Student: Which residue stands out at this site on the polymerase beta nucleotidyltransferase domain-containing protein? Here are the sequences of the target and a 75-residue minibinder.

Target: MITKNNTIKVMEFFLKYPERKFHLRELERLTKLSLPAVKNIVKKLEKEHLLKSKKSKILTSIYAIRNKKFIQLKRSYNIYTLFSVGFIDYLRDIYEEPEAIILFGSYSKGEDISISDIDIAIINSNHKEINYTIFERKLSRKITIYEIQLKKTEKDFLNTLANGIVMNGYLKILK

Starting binder: SDSEEIEKAEKRKKRELKKLEKLVEKVKKKMEEEGSDEYEDQLLDWAIEKKEKLKRTGDPQIYQYAEHLLENLLQ

Predicted starting complex, target first:
């Protein structure tokens, strides 16, 4: 089991809610870290150009800097989280080893916001009735499953899938 | 029937872009009158970026993303 370090515990609120501001005392409550620990982590993340803080007389508010470094980190976090909650393994089991499982859309690019869906394509498998509510809770995102037959898929959507991320299996477009 | 679906999608895209243009104008006016900080400037830039992507793609999910960002700025 890989334990999350305290820096990730703070950062993941900004990765899940990239459009939000958070206050230091709010982050203390959410992370269950001491206020000095949260302050030190925020300073570190500011130095790395991932977060910014703005002080007023009353409150310090913290927000993510939407730069290339943040987007690349967020994309990596999104991929990791899908595996770590067991969702990819769950899909592989339910669909009985589908040809491929493809992550696409804004979540695959690190461009999602808190209200965005996670878009997953299941390639060349039979329809399945799935309850994935527990995973939606763990991921803090709605999930949309697309059951795709490649032979019947128009070229624009094939391009979308080809620019996604193969989470499991192999996407075979060319013959 | 394909002609009808294309016309419907184009009508929806036009309507969505018009709504976003109005929201952007409202936000800009608010920010000019009250001032804005770097966080608000970043959100507006992000929403405008999504609006431009909507022009290219017509994707209704992008409309929802842009609308959400702009409404946060109006609160």

Tutor: The target's Glu19, a loop residue contacted from both the second and third helices of the binder. Every structure here is predicted, and each verdict on binding is computed from those models rather than measured.

Student: What happens if the binder takes Trp46 to Gln and Tyr65 to Ala?

Tutor: Predicted affinity is far lower. Trp46, in helix 2, originally lies against target Pro18, Glu19, Arg66 and Ile113. Tyr65, in helix 3, touches target Ile113 and hydrogen-bonds to Ser106 and Ser116. The mutant has no reliable placement, plausibly because so much contact surface disappears, though neither swap can be blamed alone.

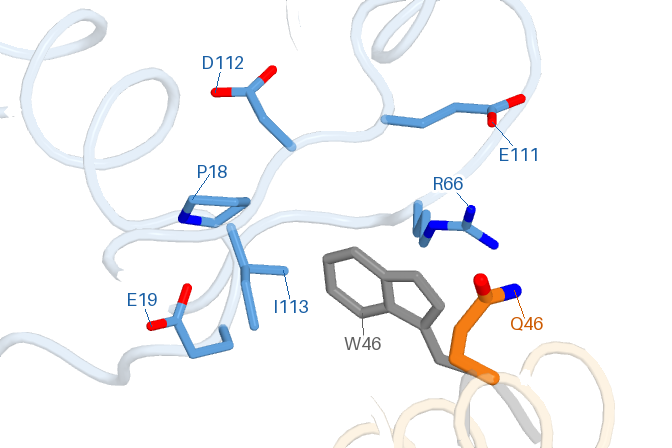
Trp46 to Gln, overlaid on the earlier pose near target Pro18, Glu19, Arg66 and Ile113, with the old side chain gray, the new one orange and target residues blue. Each close-up shows one of several predicted models, with close polar atoms joined by dashes; some don't hold up in repeat predictions, and the text doesn't count them.

Student: And Asn72 to Met?

Tutor: This mutant has higher predicted affinity and becomes the running best. Asn72, in helix 3, only grazes target Glu19, whereas Met rests against it. A longer, nonpolar side chain probably covers the glutamate's carbon stem better.

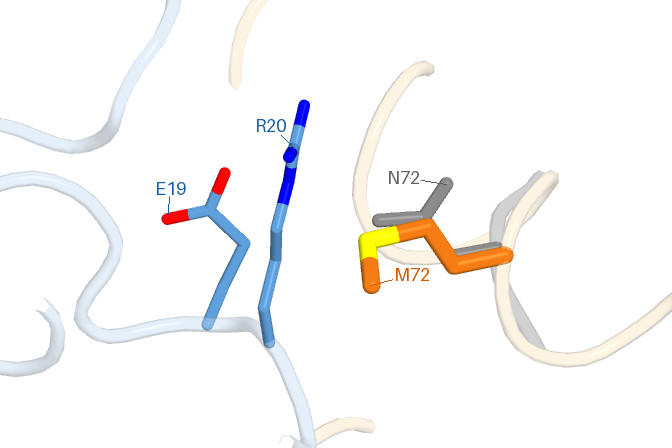
Asn72 to Met beside target Glu19 and Arg20.

Student: With Met72 kept, what about Asp37 to Tyr and Glu38 to Ala?

Tutor: Predicted affinity falls far lower. The binder's loop residue Asp37 forms a salt bridge with target Lys54, and Glu38, in helix 2, forms one with target Lys52. The swaps remove both negative charges, which may be why no dependable pose emerges.

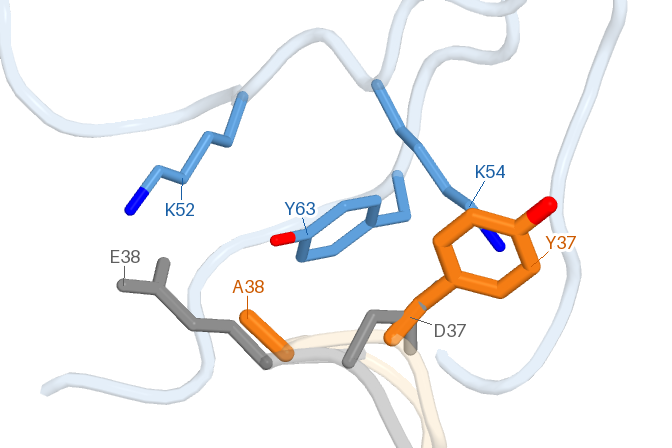
Asp37 to Tyr and Glu38 to Ala, overlaid on the earlier pose near target Lys52, Lys54 and Tyr63.

Student: How do Tyr39 to Phe and Gln61 to His fare?

Tutor: They give lower predicted affinity. In helix 2, Phe39 still lies against target Lys21 and Tyr63 and also touches Glu19 and Arg20, but it lacks the hydroxyl for Tyr's hydrogen bond to the Glu19 backbone. In helix 3, His61 loses Gln's faint contact with target Asp117 and Asp119. The missing hydrogen bond is a likely cause, though it is not isolated.

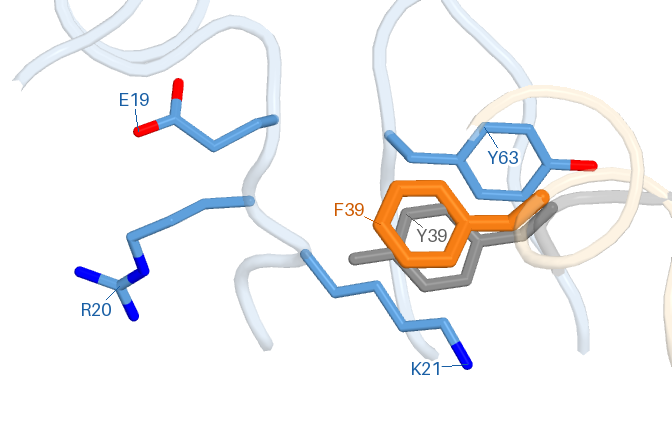
Tyr39 to Phe among target Glu19, Arg20, Lys21 and Tyr63.

Student: What of Tyr39 to Trp with Gln64 to Trp?

Tutor: Here predicted affinity is much lower. Trp39 stays against target Lys21 and Tyr63 but loses the backbone hydrogen bond. Binder position 64, in helix 3, merely brushes target Ile115 either way. The contacts point toward position 39, although either bulky ring could contribute.

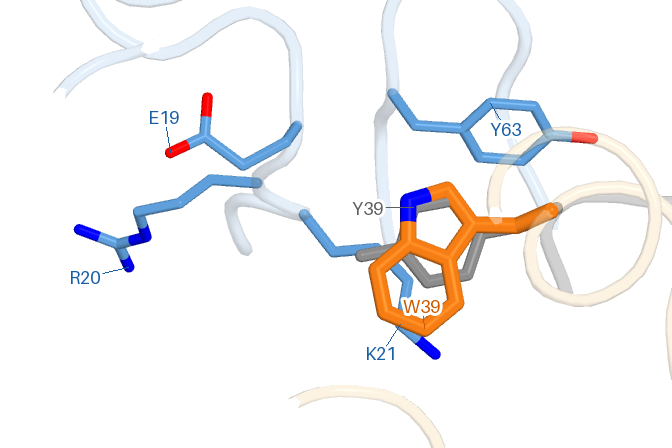
Tyr39 to Trp with target Glu19, Arg20, Lys21 and Tyr63.

Student: And Tyr39 to Met with Leu43 to Asp?

Tutor: Far lower predicted affinity, with no trustworthy pose. Met cannot supply Tyr's ring or hydroxyl. Leu43, in helix 2, sits against target Glu19, so Asp there would bring like charges together. Either swap could be responsible.

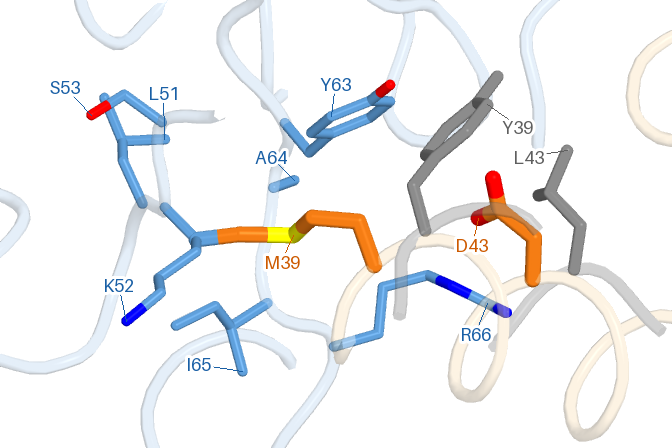
Tyr39 to Met and Leu43 to Asp, shown with target Lys52, Tyr63, Ile65 and Arg66.

Student: Suppose the swaps are Tyr39 to Val and Gln61 to His?

Tutor: Predicted affinity is again far lower, and the binder's placement is uncertain. Short, branched Val probably cannot span target Glu19, Lys21 and Tyr63 as Tyr does. The mutant with Phe39 also carries His61 and suffers less, suggesting that the ring matters.

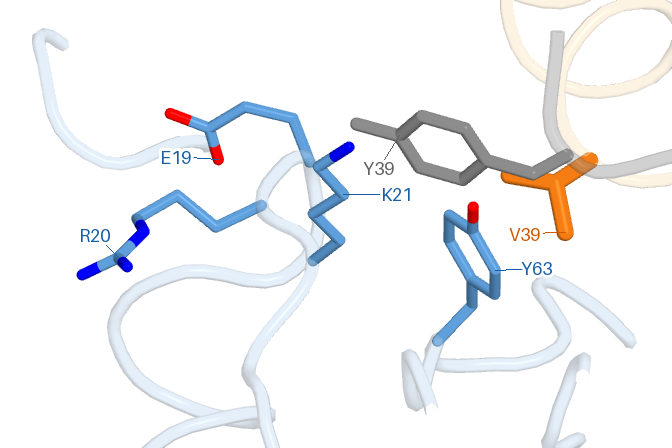
Tyr39 to Val, shown with target Glu19, Arg20, Lys21 and Tyr63.

Student: What does Asp2 to Ser do?

Tutor: It leaves predicted affinity about the same. Neither side chain makes a lasting target contact from this spot in helix 1. The running best still carries only the Met72 swap.

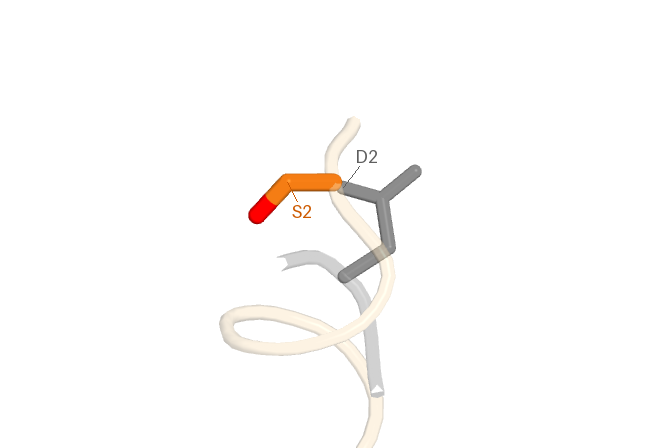
Asp2 to Ser, with no target residue near enough to draw.

Student: How about Glu38 to Trp?

Tutor: Predicted affinity comes out lower. Trp lies against target Lys52, Tyr63 and Ile65 but gives up the salt bridge to Lys52. The added surface apparently does not repay the lost charge pairing.

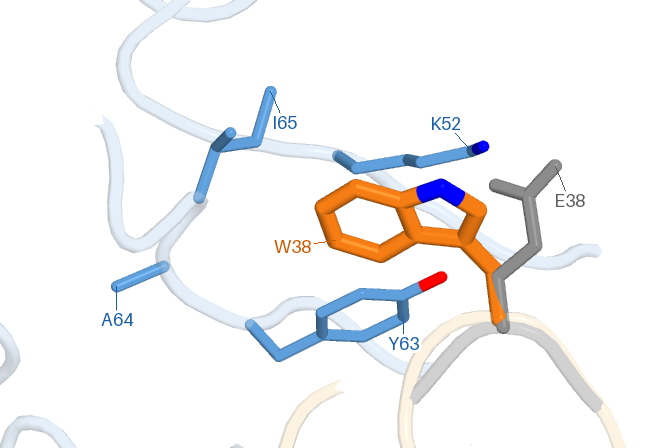
Glu38 to Trp near target Lys52, Tyr63 and Ile65.

Student: And Asp37 to Ser?

Tutor: That single swap makes predicted affinity far lower. Asp37 both leans on target Lys54 and pairs with its charge, while the Ser mutant has no convincing pose. A small polar group seems a poor substitute for the carboxylate.

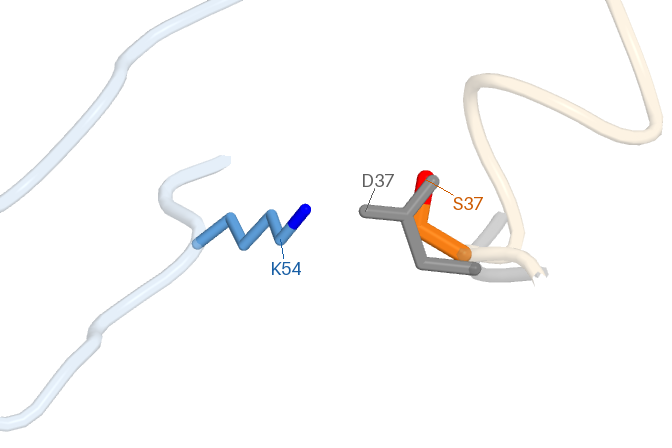
Asp37 to Ser, overlaid on the earlier pose beside target Lys54.

Student: What comes of Glu38 to Asp with Tyr39 to Phe?

Tutor: The pair has lower predicted affinity. Asp38 keeps the salt bridge to target Lys52, and binder Asp37 gains one to target Lys21, but Phe39 again lacks the bond to the target's Glu19 backbone. That loss is common to both Phe mutants, which implicates the hydroxyl without clearing the shorter acid.

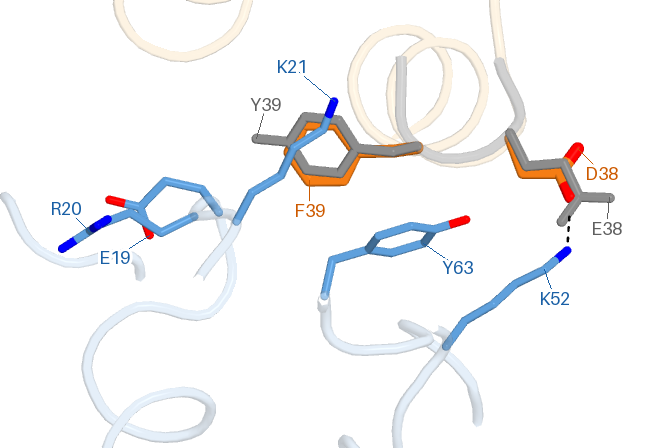
Glu38 to Asp and Tyr39 to Phe near target Glu19, Lys21, Lys52 and Tyr63.

Student: What about Glu49 to Tyr and His68 to Met?

Tutor: Predicted affinity is much lower. In helix 2, position 49 trades a salt bridge with target Arg66 for a hydrogen bond to target Glu111. In helix 3, Met68 keeps His's contacts with target Ile113 and Ile115 and adds Glu19. Losing the bridge may be costly, but the two effects cannot be separated.

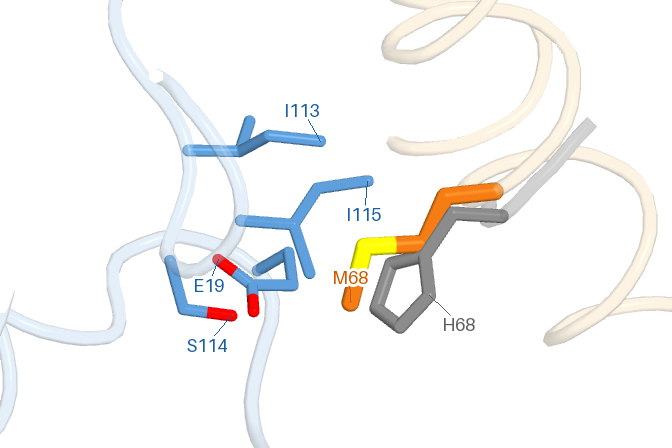
His68 to Met beside target Glu19, Ile113 and Ile115.

Student: And Met72 to Lys?

Tutor: Lower predicted affinity, so Met stays. Lys still touches target Glu19 and also reaches Arg20, but forms no salt bridge. Its positive charge may sit poorly near that arginine, where Met offers uncharged contact.

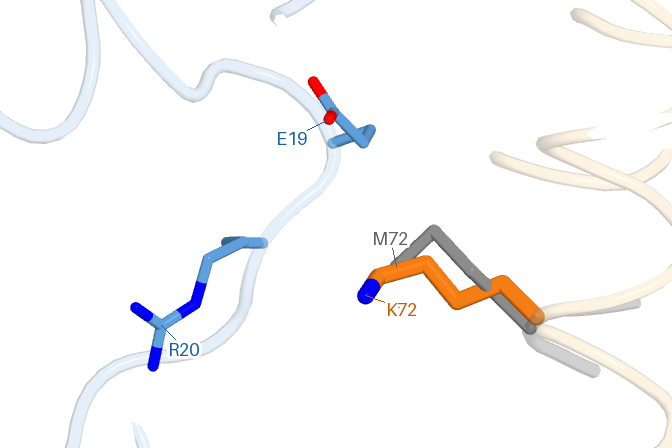
Met72 to Lys beside target Glu19 and Arg20.

Student: How does Gln61 to Tyr with Gln64 to Arg compare?

Tutor: Predicted affinity is higher, making this mutant the running best. Tyr61 skims target Tyr146 instead of Asp117 and Asp119, and Arg64, like Gln, only brushes target Ile115. Such slight contacts hardly explain the gain. Elsewhere, binder His68 gains a hydrogen bond to target Glu19, while binder Tyr65 gains one to the target's Glu111 backbone and stops resting on Ser116. Arg's charge may also suit the nearby target aspartates.

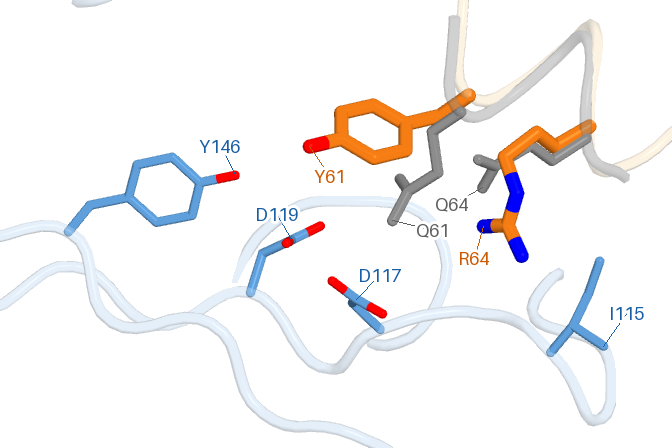
Gln61 to Tyr and Gln64 to Arg near target Ile115, Asp117, Asp119 and Tyr146.

Student: From there, what about Tyr61 to Gln and Tyr65 to Glu?

Tutor: Predicted affinity is higher again, and both swaps are kept. The restored Gln61 lies against target Asp117 and hydrogen-bonds to Asp119. Glu65 gives up Tyr's bond to target Glu111, keeps contact with Ile113, and hydrogen-bonds to Ser106 and Ser116, whose hydroxyls should suit a carboxylate. Binder Lys50 and Lys53 also lose close approaches to positive target residues. The gain may reflect this whole rearrangement.

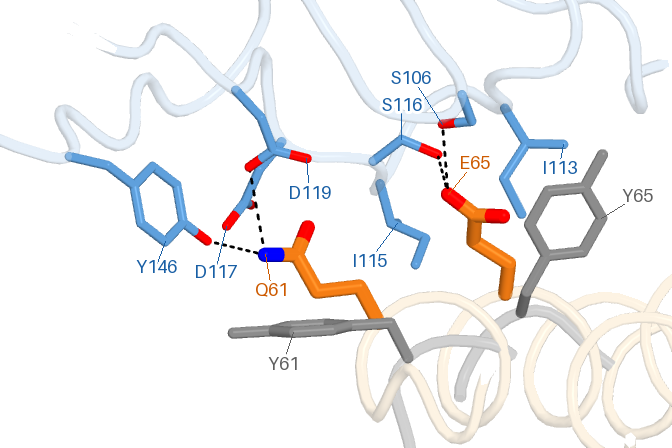
Tyr61 to Gln and Tyr65 to Glu among target Ser106, Ile113, Ser116, Asp117 and Asp119.

Student: Which design is best overall?

Tutor: That one, with far higher predicted affinity than the start. It carries Gln64 to Arg, Tyr65 to Glu and Asn72 to Met. Its interface is confidently modelled, and in it Arg64 forms a salt bridge with target Asp117.

Final binder: SDSEEIEKAEKRKKRELKKLEKLVEKVKKKMEEEGSDEYEDQLLDWAIEKKEKLKRTGDPQIYREAEHLLEMLLQ

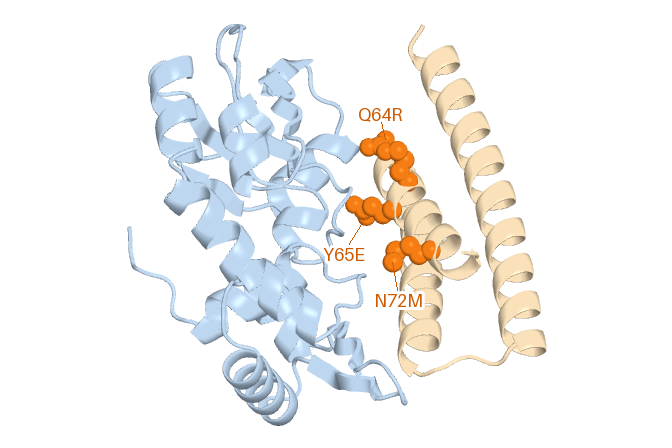
The whole final complex, with the target pale blue, the binder pale orange and side chains that differ from the start as orange spheres.

Student: So what does this target want from a binder?

Tutor: The predictions favor acids at binder positions 37 and 38, facing target Lys54 and Lys52, and Met72 against target Glu19. Single swaps support those choices, and argue against Ser37, Trp38 and Lys72.

The evidence from paired swaps is less certain. In helix 2, it favors Tyr39 for its ring and hydroxyl, nonpolar Leu43 and Trp46 over target Glu19, and Glu49 opposite target Arg66. In helix 3, it favors Glu65 at the target's serines, with Gln61 and Arg64 toward its aspartates. The predictions discourage trading salt bridges for bulk, placing an acid at position 43, or shrinking positions 46 and 65 together.